# Substitutions in a nanobody against a Brachyspira DUF1524 protein

A glutamate stood on a loop of the target, a DUF1524 domain-containing protein from Brachyspira, offering its negative charge to a nanobody. Beside it lay loop aspartates and a patch of hydrophobic side chains carried on helices.

Target sequence: MEIKTFSEKKNMNVDNKEQGYKYSRLWLNEYLKTIDEWNIERIEERFNILSERFINIWKYPNIKIDNMINCEIDIFEADDPTGKKLEYIIFNGEKINITDVSKLFSYIVKYYYDLNPNFFFTDEMLNLIKITKNKNELRSEYPIEIDDIYFAENNYSSERKFYLITYIMKKIDMEDELYIKYKD

Starting nanobody: QVQLQESGGGLVQAGGSLRLSCTYSGQIFGILKLGWFRQAPGKERETVATIGFRSGRTQYADAVKGRFTISRDNAKDTVYLEMNSLKPEDTAVYYCASYGLSGPSGFDWNWGQGTQVTVSS

The two are predicted to dock like this:
């Protein structure tokens, strides 16, 4: 099995690269136990995603991401997003330029799917967010391409998307880690 | 698996201070947050403090706000609980914990062995 490395594309520090590989390989071994079907390209893609995340952990160990939440709104306390555009979010202490609610929803679903797909493949979660191999089963013309096999429904109102995002964050016990900035 | 090893517990007089340490190792790539919990005799384990693994964002139980501080040193893979103005009611076994990928089934807490803190009057 051949796995491409994240650091081959980023000119990373040697120590960070070695640690990133070590931890990504440990995670990948656990991930392979949780899926019924995989191929080498799917494994390589996930290894690259995880390597980037773990190398970044070592990059930011004590950065006080001074959560300068001056104009940002805790998503759990946010007003109805209908008709509003975003400027950015703060997620897990990182500012991310996400400009609309559909992109935010896609980002959160893909982020936690990449960490553990089995979270989404329970009866509870599938009743809330439809995920399927056959995108013809979805109402959206532009479903979320969560990996090379599965698609997620994206045809929800902005208000429903915020509800689903907060549901995910609360169920995973991470509800203090997402803030949004509406575009003025 | 994430391995957790606590140290720094002991006997202290009321009003005193202690600093607990916890090293974490193993499969740390999936940690989303770290925390300290405690269990007094005959009581259920309760949250004391948590810290976001990337964000550094902290949460505290009401009973310890202003007295306890959770912090992390990533160079040493260590999380700390600094306990000041200790009271007899803080007497408990204190557990280091990690939250994140806990095997293939989901997101869950993983626990250390615990360290005893006893606050005498």
């Amino acid at each position: 099995m051949e796995i491409k490395t994240f650091s081959e594309k980023k000119n990373m520090n040697v120590d960070n690269k070695e640690q990133g590989y070590k931890y990504s390989r440990l995670w990948l071994n656990e991930y392979l136990k949780t899926i019924d079907e995989w191929n080498i390209e799917r494994i390589e893609e996930r290894f690259n995603i995880l390597s980037e995340r773990f190398i970044n952990i070592w990059k930011y160990p004590n950065i006080k991401i001074d959560n300068m939440i001056n104009c940002e709104i805790d998503i759990f306390e946010a007003d109805d997003p209908t008709g509003k555009k975003l400027e950015y979010i703060i997620f897990n202490g990182e500012k991310i330029n996400i400009t609309d609610v559909s992109k935010l929803f896609s980002y959160i679903v893909k982020y936690y799917y990449d960490l553990n797909p089995n979270f989404f493949f329970t009866d509870e979660m599938l009743n809330l967010i439809k995920i399927t191999k056959n995108k013809n089963e979805l109402r959206s013309e532009y479903p979320i391409e969560i990996d090379d096999i599965y698609f997620a429904e994206n045809n929800y109102s902005s208000e429903r998307k915020f509800y689903l995002i907060t549901y995910i964050m609360k169920k995973i016990d991470m509800e203090d880690e997402l803030y949004i900035k509406y575009k003025d | 698996q994430v391995q957790l090893q606590e140290s720094g517990g002991g006997l202290v007089q009321a009003g005193g201070s202690l600093r607990l340490s916890c090293t974490y190792s193993g499969q740390i790539f999936g940690i989303l947050k770290l925390g300290w919990f405690r269990q007094a005799p005959g009581k259920e384990r309760e949250t004391v403090a948590t810290i976001g693994f990337r964000s550094g964002r902290t949460q505290y139980a009401d009973a310890v706000k202003g007295r306890f501080t959770i912090s992390r040193d990533n160079a040493k893979d260590t999380v700390y609980l600094e306990m000041n103005s200790l009271k007899p009611e803080d007497t408990a076994v204190y557990y280091c914990a990690s939250y994140g990928l806990s095997g293939p089934s989901g997101f869950d807490w993983n626990w250390g062995q615990g360290t005893q803190v006893t606050v005498s009057s």

All structures and binding outcomes here were computed in silico rather than measured. Residues are numbered sequentially along each chain, not by an antibody scheme. Each step applied script-chosen substitutions to the best design so far, always in the binder's antigen-binding loops, CDR1 to CDR3.

## Step 1: K33->H + W109->Q

In CDR1, K33 formed a salt bridge with target D173, hydrogen-bonded to its backbone and lay against target M174. W109, in CDR3, only grazed D173. The K33->H + W109->Q variant was predicted to lose much of its affinity, and was discarded.

No reliable complex emerged. Histidine is shorter than lysine and mostly neutral, so it probably could not sustain the salt bridge, although losing the tryptophan may also have mattered.

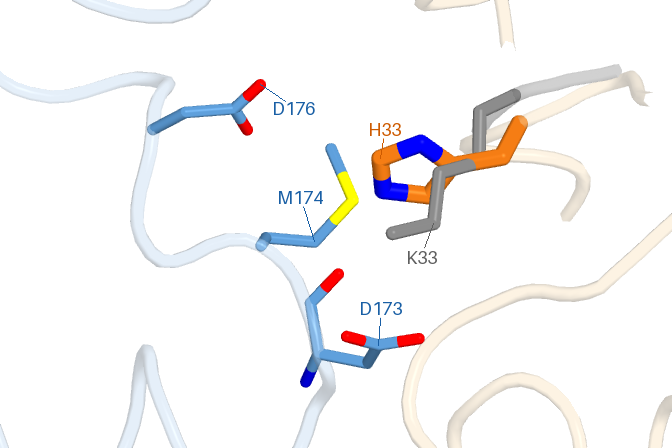
K33->H near target D173, M174 and D176, with the old side chain gray, the new one orange and target residues blue. Only one of the repeated predictions is pictured each time, with dashes for its possible hydrogen bonds; the description keeps to bonds found in a majority of the models.

## Step 2: F53->L + S55->T + F107->P

In CDR2, F53 had no lasting contact, while S55 touched target N92 and hydrogen-bonded to target E177. CDR3's F107 nestled among target L115, N116, F119 and I172. Our model estimated that these substitutions greatly diminished binding, so they were dropped.

The binder's placement became uncertain. Proline constrains the backbone and could hardly cover the hydrophobic patch as a phenyl ring did, making it a plausible culprit.

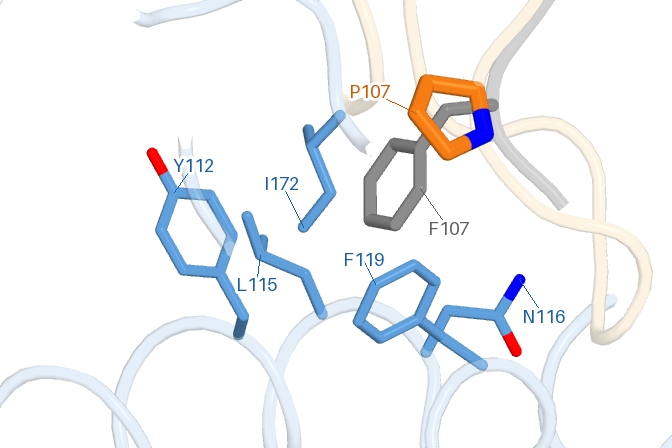
F107->P among target L115, N116, F119 and I172.

## Step 3: L32->I + S55->T + L101->E

CDR1's L32 rested on target M174, S55 met target N92 and E177, and CDR3's L101 touched target W27 and N116. On this prediction, the three substitutions would make binding far weaker, and the starting design stayed.

The model could not settle on a complex. Glutamate may have brought charge into a poorly solvated spot, or the branching of isoleucine and threonine may have crowded their neighbors.

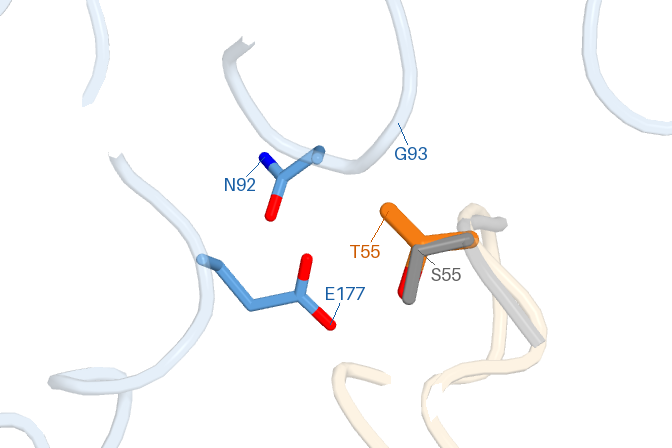
S55->T beside target N92, G93 and E177.

## Step 4: I28->T + L101->A

I28, in CDR1, leaned on target W58, and L101 on target W27 and N116. In terms of binding the target, I28->T + L101->A presumably made the binder far superior to the best design so far. Both were carried forward.

T28 made no lasting contact, and A101 retained only N116. The binder shifted: Q27 and F29 left target L26 and Y23, while L32 reached target L115 and S105 reached target N118. Smaller side chains may have let it settle closer to the helical patch, though neither substitution was tested alone.

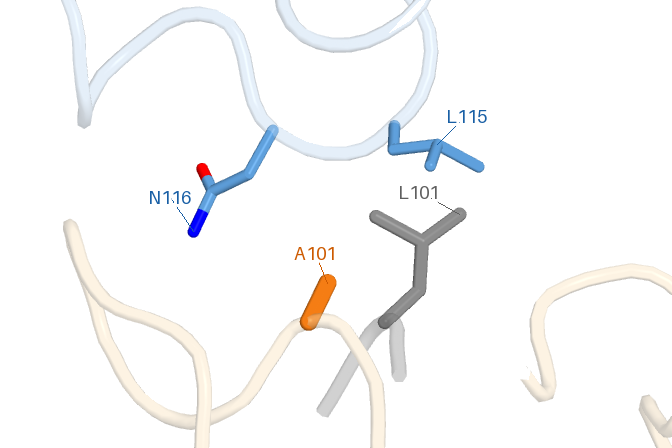
L101->A beside target L115 and N116.

## Step 5: G52->R + R54->S + Y99->D

In CDR2, G52 brushed target E177 and R54 now lay against target N92. CDR3's Y99 rested on target I172 and hydrogen-bonded to its backbone. There was reason to expect that this combination made binding much weaker, and it was set aside.

No dependable arrangement was found. Arginine may have been too bulky at position 52 despite its complementary charge, while aspartate at 99 removed a ring and put negative charge near target D173.

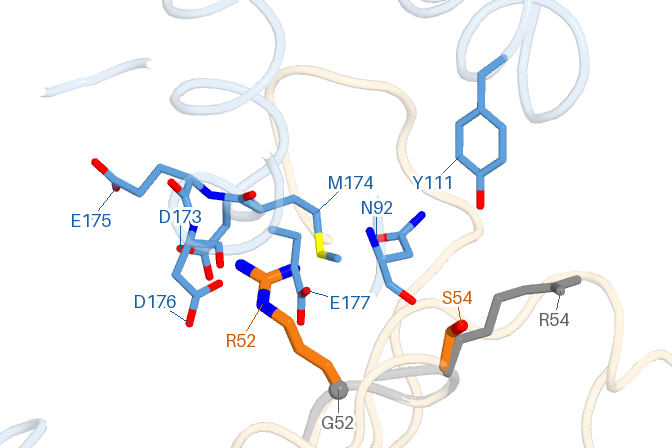
G52->R + R54->S near target N92, D176 and E177.

## Step 6: L32->F + P104->L + S105->L

L32 touched target L115 and M174. In CDR3, the backbone of P104 hydrogen-bonded to target N118, which S105 also touched. The variant was predicted to lose considerable affinity and was not kept.

In a shifted complex, F32 preserved the leucine's contacts, but L104 had no steady partner. L105 lay against target W27 and made a backbone hydrogen bond to target N116. Losing the proline's rigidity and the hold on N118 probably outweighed these new contacts.

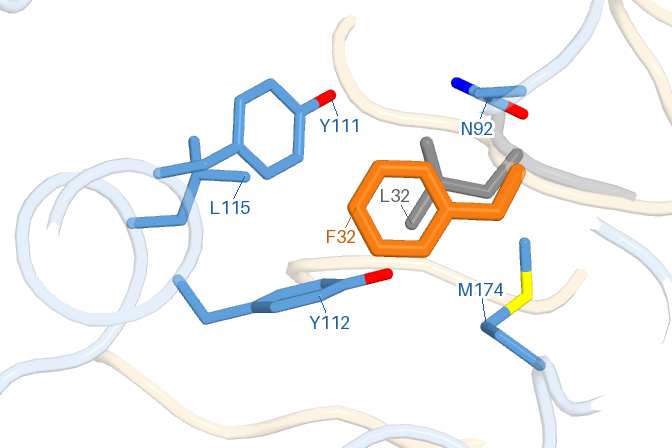
L32->F near target Y111, L115 and M174.

## Step 7: Y99->I + G106->D + F107->M

Within CDR3, Y99 held target I172, G106 made a backbone hydrogen bond to target N116, and F107 covered the hydrophobic patch. Our model estimated that these substitutions sharply diminished binding, and none was retained.

The variant could not be placed with confidence. Isoleucine and methionine remained hydrophobic but lacked the flat rings, and aspartate may have disturbed a turn that needed glycine.

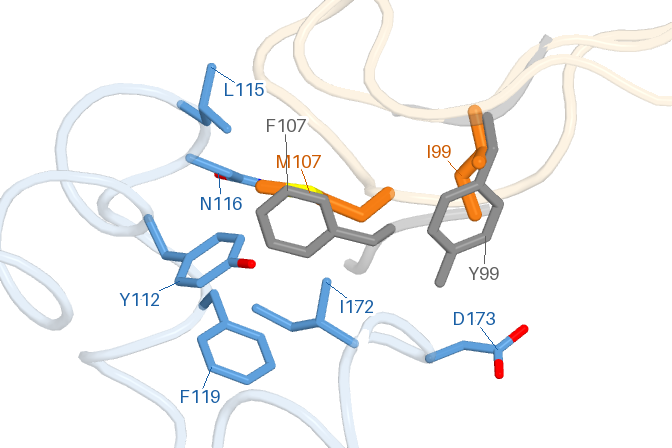
Y99->I + F107->M near target L115, F119, I172 and D173.

## Step 8: S55->R + T58->K + G106->E

S55 engaged target N92 and E177, CDR2's T58 had no regular partner, and G106 bonded to target N116. On this prediction, the substitutions would make binding much weaker, leaving the step 4 design in place.

The complex was again poorly defined. Added positive charge did not suffice beside the acidic loop, perhaps because positions 55 and 106 had little room for long side chains.

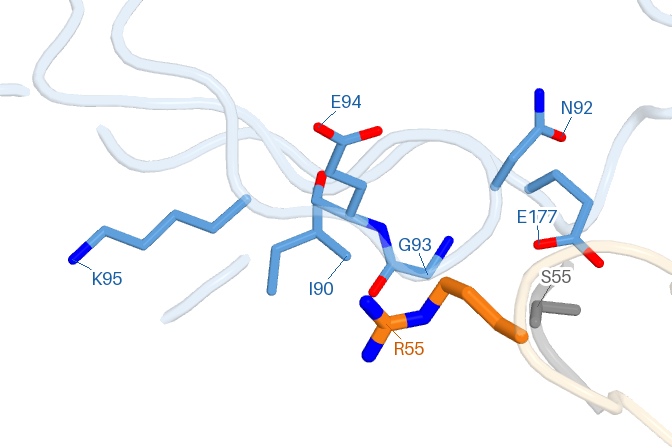
S55->R near target N92, E94 and E177.

## Step 9: A101->S + S105->P + G106->I

In CDR3, A101 and G106 met target N116, and S105 met target N118. This trio presumably made the binder far inferior to the best design so far, and it was rejected.

No trustworthy binding mode resulted. Proline followed by a branched isoleucine would restrict the backbone, possibly excluding the loop shape that fitted these asparagines.

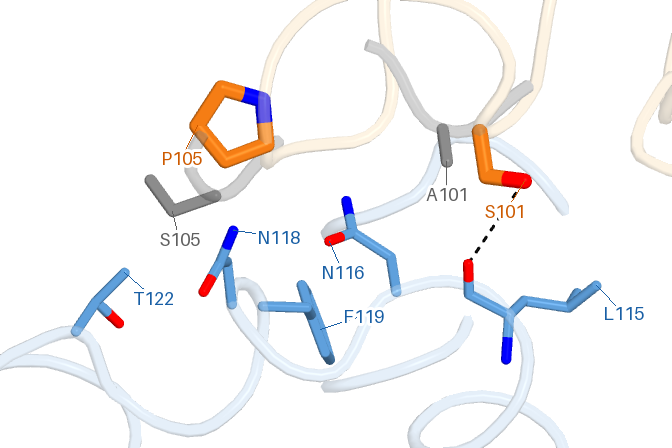
A101->S + S105->P near target L115, N116 and N118.

## Step 10: G52->N + R54->G

G52 scarcely reached target E177, while R54 rested on target N92. There was reason to expect that G52->N + R54->G made binding stronger, and the pair was adopted.

N52 lay against E177 and hydrogen-bonded to both it and target D176. G54 only skimmed N92, and as the binder shifted, S55 left N92 and Q59 lost its hydrogen bond to D176. A compact amide donating to carboxylates is a likely explanation, though the glycine's share is unknown.

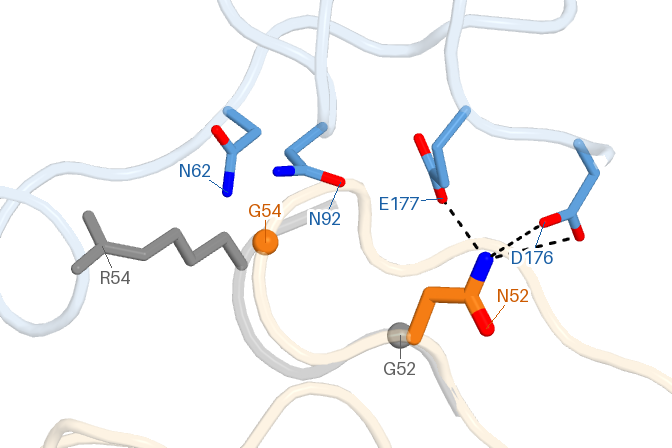
G52->N + R54->G near target N92, D176 and E177.

## Step 11: F53->G + G54->P

Neither CDR2 residue contributed much contact: F53 had no stable partner, and G54 grazed target N92. The F53->G + G54->P variant was predicted to lose a great deal of affinity and was abandoned.

Its position on the target was unresolved. Lost contacts did not explain this, but the glycine and proline may have reshaped the loop presenting N52 and S55.

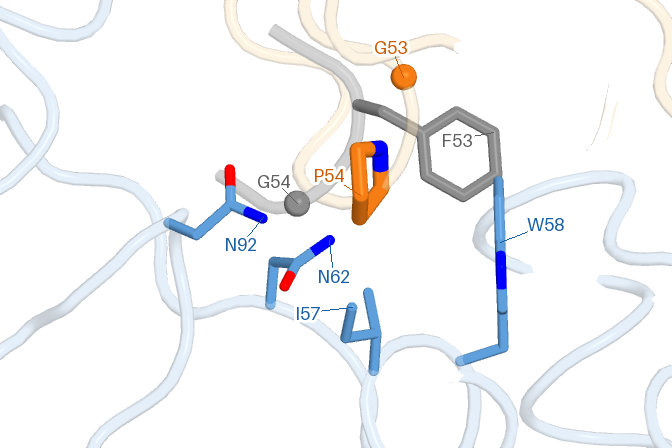
F53->G + G54->P near target W58, N62 and N92.

## Step 12: F53->Y + Y99->R

F53 made no sustained contact, whereas Y99 lay on target I172 and bonded to its backbone. Our model estimated that F53->Y + Y99->R diminished binding, so the step 10 design remained.

Y53 also found no partner. R99 kept the hydrogen bond but lay against target D173 instead, without a salt bridge. Although a shift brought A101 to target L115 and restored Q59's bond to target D176, these gains apparently did not replace the ring against I172.

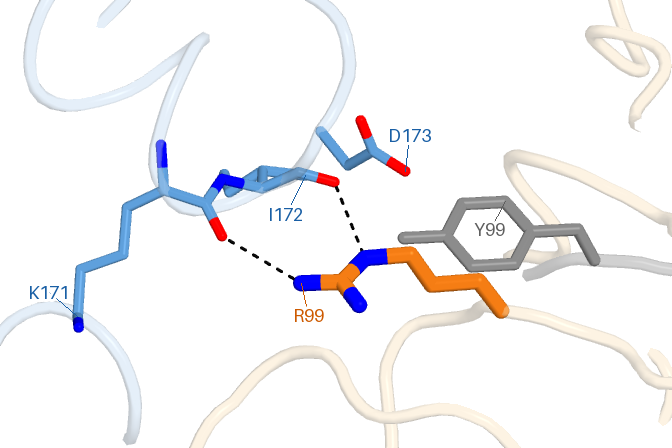
Y99->R beside target K171, I172 and D173.

## Step 13: F29->L + A101->Y

CDR1's F29 now touched target F54 and W58, and A101 touched target N116. On this prediction, F29->L + A101->Y would make binding far weaker, and neither was kept.

The model offered no convincing complex. Tyrosine may have overfilled position 101, consistent with the earlier gain when leucine gave way to alanine.

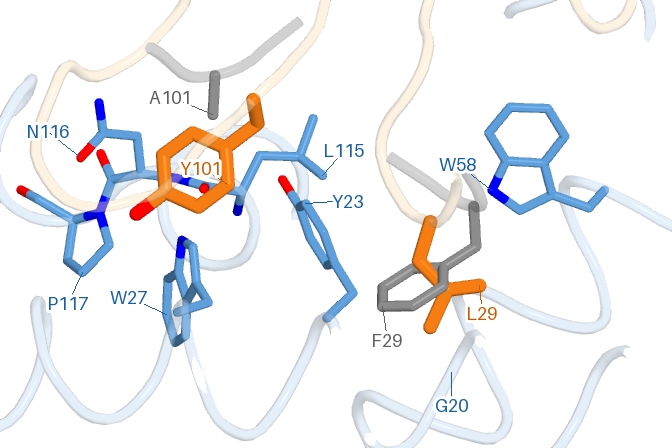
F29->L + A101->Y near target Y23, W27, W58 and N116.

## Step 14: N52->S + Q59->L + Y99->F

N52 hydrogen-bonded to target D176 and E177, CDR2's Q59 brushed D176, and Y99 bonded to the backbone of target I172. These substitutions presumably left the binder far inferior to the best design so far, and were discarded.

S52 bonded only to E177, L59 had no lasting contact, and S55 returned to target N92 as the binder shifted. F99 still lay on I172 but, lacking a hydroxyl, lost the hydrogen bond. The missing polar links probably accounted for the decline.

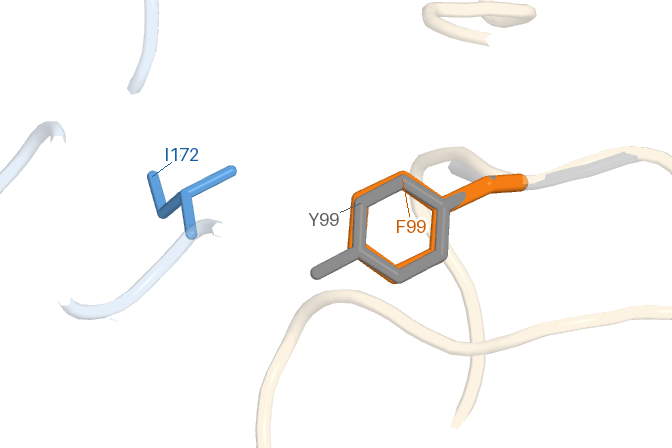
Y99->F beside target I172.

## Step 15: F29->S + G54->K + S102->R

F29 rested on target F54 and W58, G54 skimmed target N92, and CDR3's S102 grazed target N116. There was reason to expect that these substitutions made binding stronger, and all were retained.

S29 had no steady partner, and R102 still only grazed N116. K54 lay against N92, as did S55 after a shift. Renewed contact there may have helped, as might positive charge near an acidic surface, but the contributions were not separated.

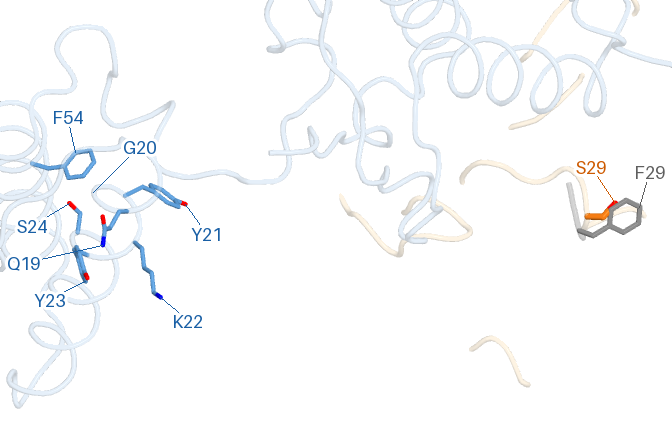
F29->S near target Y21, Y23 and F54.

## The resulting design

The best design overall carried I28->T + F29->S + G52->N + R54->K + L101->A + S102->R. Its interface was modelled confidently, and its predicted binding was far better than the starting nanobody's.

Final sequence: QVQLQESGGGLVQAGGSLRLSCTYSGQTSGILKLGWFRQAPGKERETVATINFKSGRTQYADAVKGRFTISRDNAKDTVYLEMNSLKPEDTAVYYCASYGARGPSGFDWNWGQGTQVTVSS

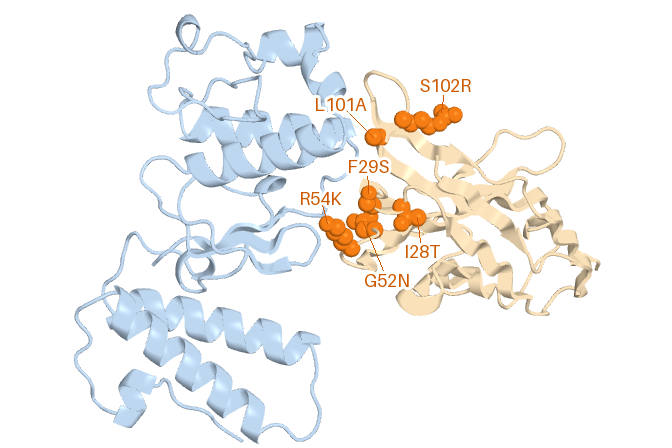
The final complex, with the target pale blue, the binder pale orange and side chains that differ from the start as orange spheres.

## What this target wants

At the target's acidic loop, the predictions favored well-placed hydrogen-bond donors and positive charges: binder K33 at D173, N52 at D176 and E177, and S55 and R57 at E177. R57, never varied, also reached target Y179. Binder K54 suited the edge at target N92, although glycine was tolerated.

At the helical patch, they favored hydrophobic side chains: binder F107 among target L115, F119 and I172, and L32 against target L115 and M174. Binder Y99 supplied both a ring and a donor for target I172. A small A101, with P104 and G106 shaping the CDR3 backbone, suited target N116 and N118.

Large hydrophobic residues at binder positions 28 and 29 appeared dispensable. The predictions argued against bulk at 52, 55, 101 and 106, acidic substitutions in CDR3, new prolines in the contact loops, and replacing K33, Y99 or F107. Because every step combined substitutions, each of these preferences remains an inference.